Engineer: The target is an ACB domain-containing protein from a viral metagenome: MSTDINVIFNQAANDASKLVGKVNDDALLQVYGLYKQATVGDNNTEKPSFFNFKASKKWEAWDSLKGMSKLLAQGQYIKVIKDLIAKNNL

The starting nanobody, numbered sequentially rather than by an antibody scheme, is: QVQLQESGGGLVQAGGSLRLSCAASGSTVSEAIMTWYRQAPGKQREWVATMFYDGSTNYASSVEGRFTLSRDNAKNTVYLQMNSLKPEDTAVYYCNLLRGGRRYWGQGTQVTVSS

Predicted structure:
Amino acid sequence: MSTDINVIFNQAANDASKLVGKVNDDALLQVYGLYKQATVGDNNTEKPSFFNFKASKKWEAWDSLKGMSKLLAQGQYIKVIKDLIAKNNL
Amino acid sequence: QVQLQESGGGLVQAGGSLRLSCAASGSTVSEAIMTWYRQAPGKQREWVATMFYDGSTNYASSVEGRFTLSRDNAKNTVYLQMNSLKPEDTAVYYCNLLRGGRRYWGQGTQVTVSS
């Protein structure tokens, strides 16, 4: 069972490249945050300089998921990728 | 100056429902990531649900299917609809606003679910 979710997760991560240039930035930020929570776990990094707008948004997307288990983050990542691909006919 | 005010907590029988509100001032909820946490006596703060910038939501496994997070941008308020409440849901519920790398917390609202 856990081996199955890892395979599905890795496939979803491969499929995520299809979204680049096809979905809005907020969707890509959510995908990024879920990926980091699924692979690393809770964000323990310092926030970047507020002058670095893009880095701050990515940091927030990941930090917002503190407390979500890696397993749940994998499941949500898979769901979000699948939903975005379907919504955008990819 | 960002301020969050939670409300809507109370005492409810198991199986009942409550709707929590988090009214924000000094920041716009639709431009932030809004999160509910809860903390039961003697336990660590537990993540419950997050609403991302675009309104998409994620839920802890323990509340999935029972709790619904929503947003009213005109009132600058997020809501947590809690259905099918269990004694295990008893906790102080905290709203959190994350924007620009900064977190802001409300004072919390008590939810008590009796068996």

Where do they meet?

Analyst: On a mostly helical surface around target E60, D63 and S64. The binder's CDR1 and CDR3 cover that stretch, CDR2 extends toward target D26 and Q30, and framework W47 lies against target G67, M68 and L72. All the structures and outcomes here are model predictions, untested by experiment.

Engineer: What does G100E do in CDR3?

Analyst: The glycine's backbone hydrogen-bonds to target E60. The mutant underperforms the start badly in silico and has no reliable pose. A carboxylate so near E60 is probably repelled, and the loop may need glycine's flexibility.

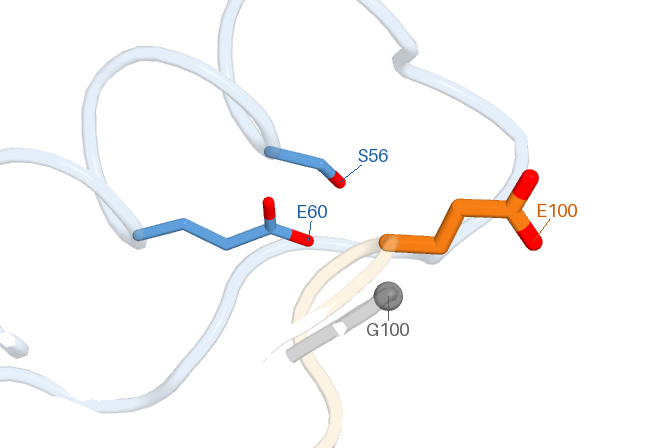
G100E beside target S56 and E60, with the old residue gray, the new one orange and the target blue. Here and below, any dashes link polar atoms that lie close in one sampled model; the description keeps to bonds found in a majority of the models.

Engineer: And I33T in CDR1?

Analyst: The isoleucine rests against target E60 and S64. Threonine is expected to hurt greatly. The complex becomes uncertain, perhaps because a smaller, more polar side chain fills that space poorly.

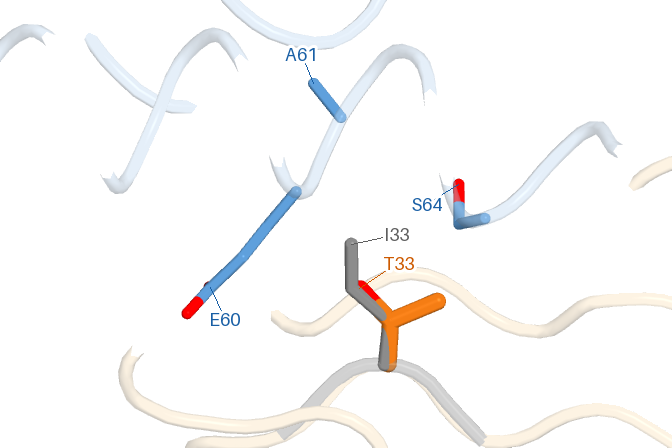
I33T overlaid on the earlier pose, with target E60, A61 and S64.

Engineer: What about I33R?

Analyst: It replaces the same packing against target E60 and S64, and heavily underperforms in silico. No dependable pose emerges. Despite the acidic surroundings, the spot seems to suit compact hydrophobic packing better than a long, charged chain.

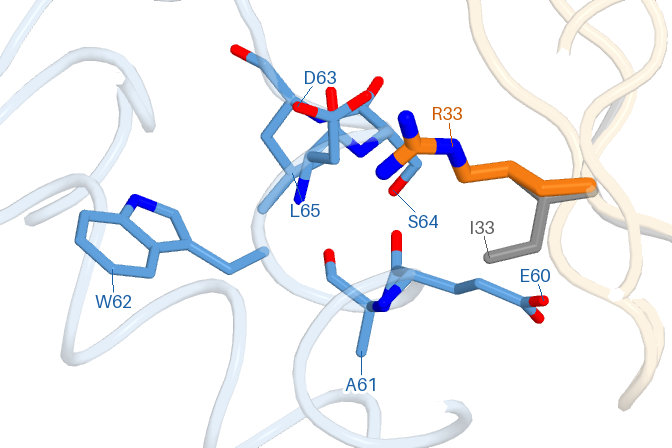
I33R overlaid on the earlier pose, with target E60 through L65.

Engineer: How does Y53E fare in CDR2?

Analyst: The tyrosine touches target D26 and K57 and hydrogen-bonds to E60. The mutant outperforms the start by a wide margin in silico and becomes the current lead. E53 forms a salt bridge with target K57, though it sits near the like-charged E60. Binder F52 moves from target D26 and L29 to L65, and binder N58 gains a hydrogen bond to target Q30. Shedding the bulky ring may let CDR2 settle better, with the salt bridge possibly contributing.

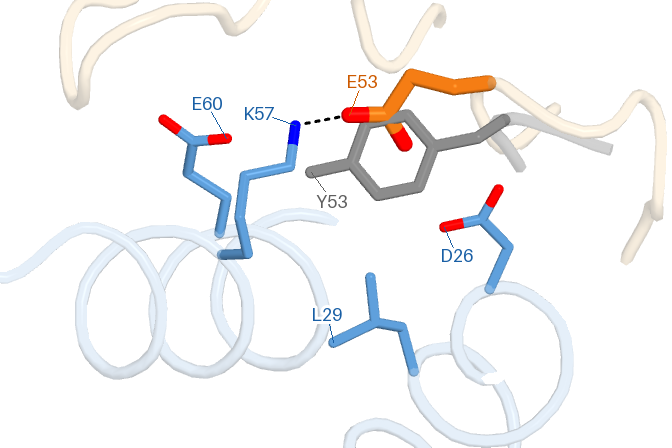
Y53E with target D26, L29, K57 and E60.

Engineer: Suppose we add I33L/L98F.

Analyst: Both original residues contact target E60 and S64, and L98, in CDR3, also reaches D63. The pair is expected to hurt severely, leaving no trustworthy pose. Altered branching or the larger ring could crowd the helix, but their effects can't be separated.

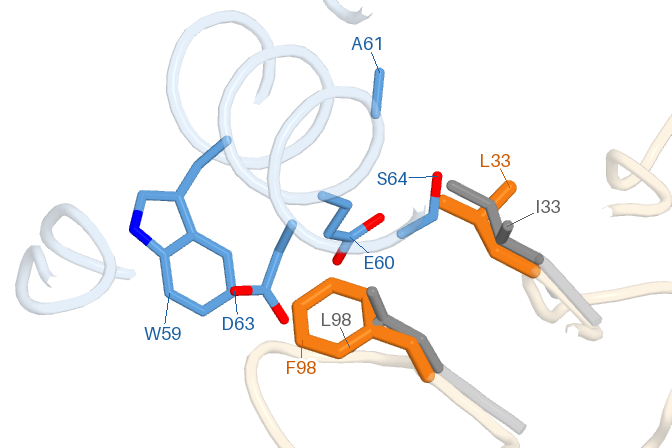
I33L/L98F with target W59, E60, A61, D63 and S64.

Engineer: And L98I alone?

Analyst: The leucine lies against target E60, D63 and S64. This substitution is expected to help, making Y53E/L98I the current lead. I98 keeps E60 and S64 but leaves D63, while binder T35 now meets target S64. Branching nearer the backbone may let the helix sit more snugly.

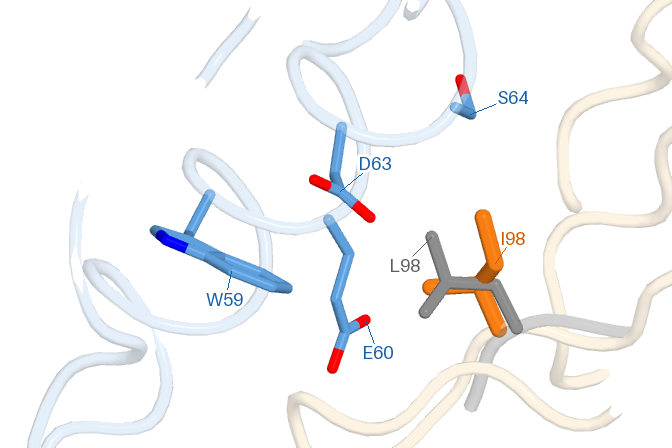
L98I with target W59, E60, D63 and S64.

Engineer: What happens with S56H in CDR2?

Analyst: The serine hydrogen-bonds to target Q30. In silico, the mutant falls far short of the current lead. Histidine touches target A27 and Q30 without that bond, binder E53 and D54 approach the acidic target D26, and binder T35, F52 and N58 lose some packing. The ring probably displaces the loop.

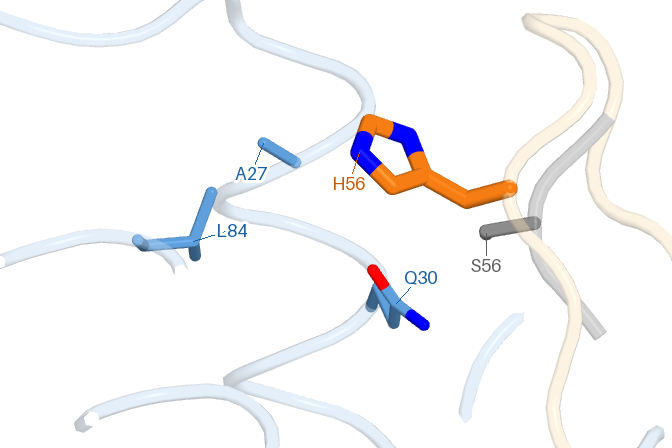
S56H with target A27, Q30 and L84.

Engineer: What about D54N in the same loop?

Analyst: The aspartate only grazes target D26 and A27. Asparagine is expected to hurt considerably. It packs against D26, and removing a negative charge there looks harmless, so the contacts don't explain this result.

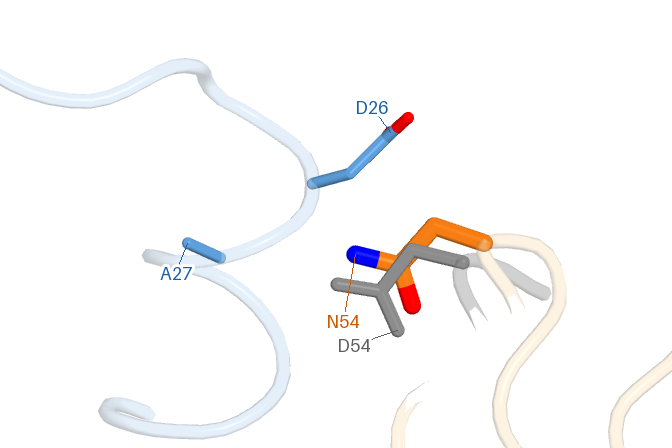
D54N with target D26 and A27.

Engineer: And N58K, further along CDR2?

Analyst: The asparagine hydrogen-bonds to target Q30 and Q76 and lies against M68. Lysine underperforms sharply in silico, with no settled pose. An amide can both donate and accept hydrogen bonds, whereas lysine only donates, which may suit those glutamines poorly.

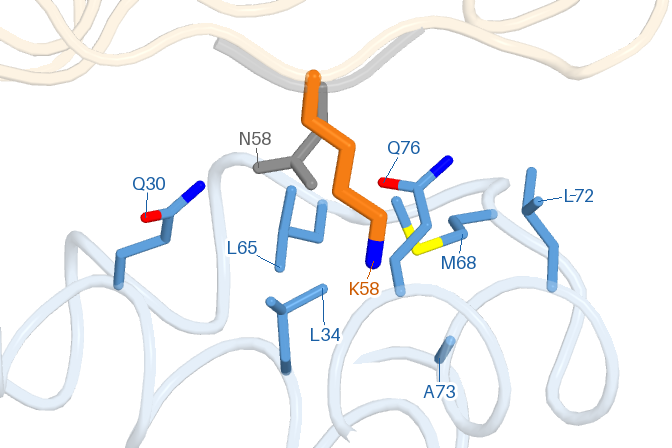
N58K overlaid on the earlier pose, with target residues including Q30, M68 and Q76.

Engineer: How about I33S/D54F?

Analyst: I33 sits against target E60 and S64, while D54 brushes target D26 and A27. Together the substitutions are expected to hurt a great deal. F54 contacts D26 and Q30, but S33 hardly reaches the helix and binder T35 loses target S64. Lost central packing would fit the I33T result, though either substitution could contribute.

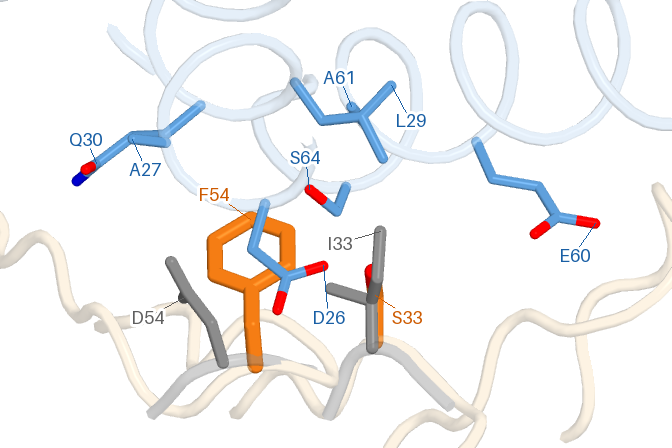
I33S/D54F with target residues including D26, Q30, E60 and S64.

Engineer: What does R103N do in CDR3?

Analyst: The arginine forms a salt bridge with target D63 and hydrogen-bonds to its backbone. The mutant greatly underperforms in silico and can't be placed reliably. Asparagine likely lacks both the reach and the charge to hold D63.

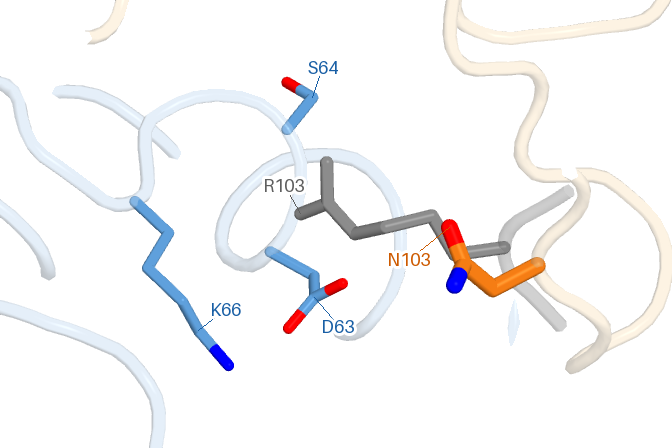
R103N overlaid on the earlier pose, with target D63, S64 and K66.

Engineer: And Y59K in CDR2?

Analyst: The tyrosine hydrogen-bonds through its backbone to target Q76. Lysine is expected to hurt markedly. That bond survives and binder W47 gains contacts, but binder N58 loses target Q30 and M68, binder T35 loses target S64, and binder E53 nears target D26. The ring may help position its neighbors.

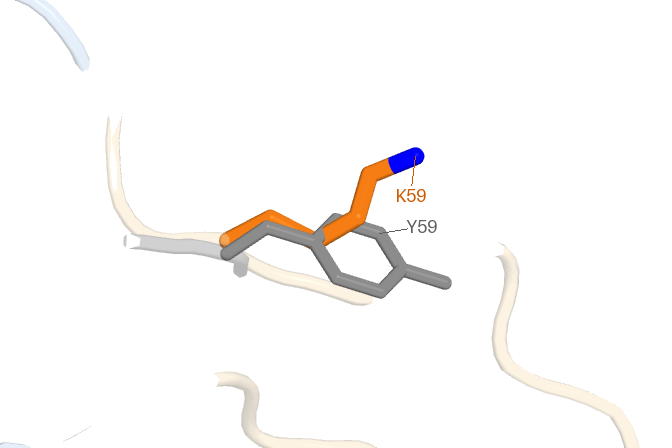
Y59K, with no target residue near enough to be drawn.

Engineer: How does R99Y compare?

Analyst: This CDR3 arginine only skims target E60. The mutant underperforms the current lead by a long way in silico. Tyrosine finds no stable contact. Binder G101 gains a backbone hydrogen bond to target K47, but binder G100 and T35 lose their holds on target E60 and S64, respectively. R99 may support the loop's shape or complement the nearby negative charge.

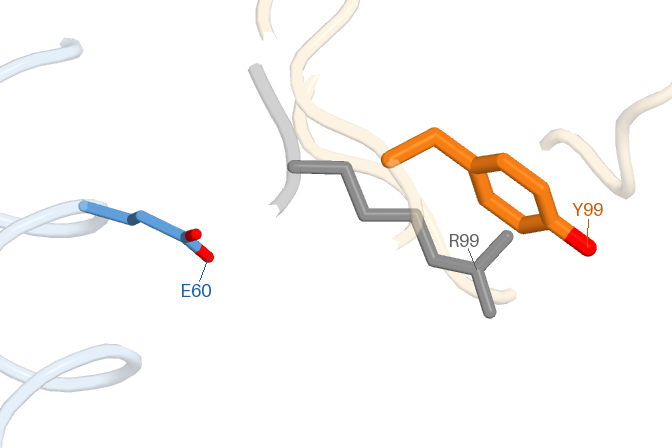
R99Y with target E60.

Engineer: What about T50V in CDR2?

Analyst: The threonine hydrogen-bonds to the backbone of target S64 and touches L65. Valine performs about the same in silico and isn't carried forward. It keeps L65, while binder W47 picks up both L65 and the S64 backbone bond. That may offset the missing hydroxyl and some lost packing by binder F52 and N58.

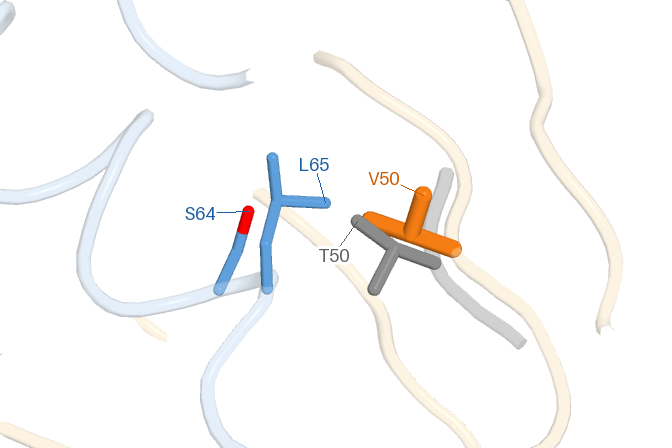
T50V with target S64 and L65.

Engineer: And N58Q/G101L?

Analyst: N58 hydrogen-bonds to target Q30 and Q76 and touches M68, and the backbone of G101, in CDR3, bonds to target E60. The combination is expected to hurt badly, and no convincing pose remains. Leucine might distort the glycine turn, but this mutant alone can't assign the blame.

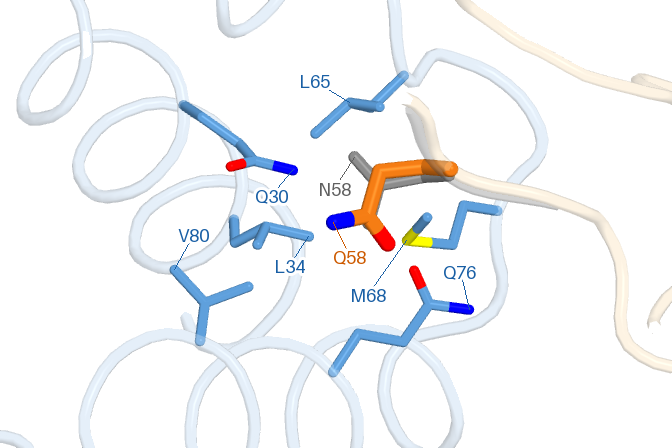
N58Q overlaid on the earlier pose, with target residues including Q30, M68 and Q76.

Engineer: What happens with F52G in CDR2?

Analyst: The ring nestles against target Q30, A61 and L65. Glycine underperforms drastically in silico, leaving the binder's placement unclear. Removing the side chain probably opens a cavity in the interface and loosens the loop.

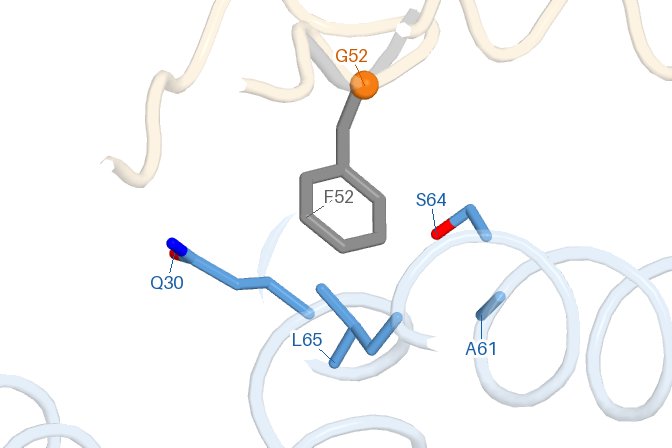
F52G overlaid on the earlier pose, with target Q30, A61, S64 and L65.

Engineer: How about E53L/N58Q?

Analyst: E53 pairs with target K57 but lies near E60, and N58 engages target Q30, M68 and Q76. This mutant outperforms the current lead in silico and replaces it. L53 only brushes target D26 and L29. Q58 keeps the bonds to target Q30 and Q76 and trades M68 for L34 and L65, while binder W47 gains a hydrogen bond to the backbone of target S64.

The longer amide may fit better, and leucine may relieve charge repulsion, but neither effect is isolated. The K57 salt bridge appears dispensable, and G101L now looks the likelier problem in N58Q/G101L.

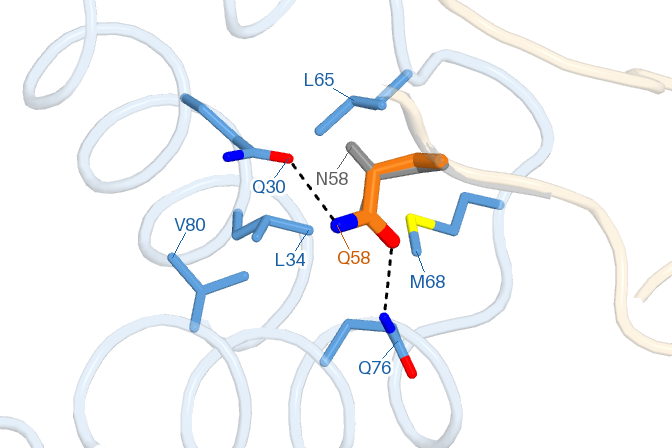
N58Q with target Q30, L34, L65, M68, Q76 and V80.

Engineer: Which design is best overall?

Analyst: Y53L/N58Q/L98I, which far outperforms the start in silico and has a confidently predicted interface: QVQLQESGGGLVQAGGSLRLSCAASGSTVSEAIMTWYRQAPGKQREWVATMFLDGSTQYASSVEGRFTLSRDNAKNTVYLQMNSLKPEDTAVYYCNLIRGGRRYWGQGTQVTVSS

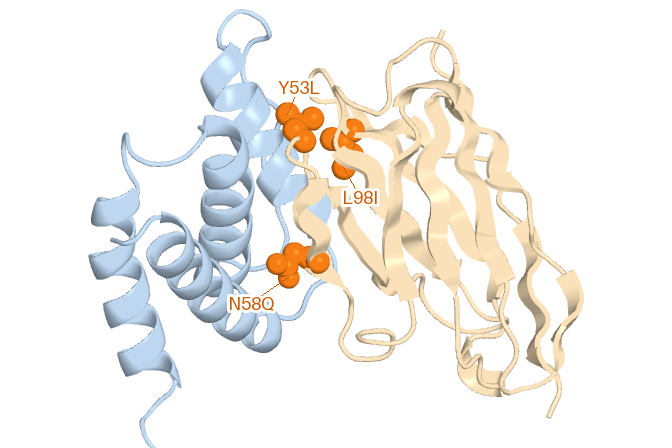
The final complex, with the target pale blue, the binder pale orange and side chains that differ from the start as orange spheres.

Engineer: So what does this target want from a binder?

Analyst: The predictions favor close, compact packing on the helix carrying target E60 and S64, supplied by isoleucines at binder positions 33 and 98. Alongside them, the binder's aromatic F52 covers target Q30, A61 and L65, and its W47 covers target G67 and M68. For the acidic patch, they favor glycines at binder 100 and 101, offering backbone hydrogen bonds to target E60, and arginine at 103 for target D63.

On the CDR2 side, they favor a small hydroxyl at binder 56 for target Q30 and a neutral amide at 58 bridging target Q30 and Q76, best as glutamine combined with leucine at 53. Binder 50 accepts threonine or valine.

They disfavor tyrosine at binder 53, polar or charged replacements at 33, histidine at 56, lysine at 58, an acid at 100, and losing the F52 ring or the R103 side chain. They also favor keeping binder D54, Y59 and R99, whose side chains seem to matter despite having little direct contact with the target.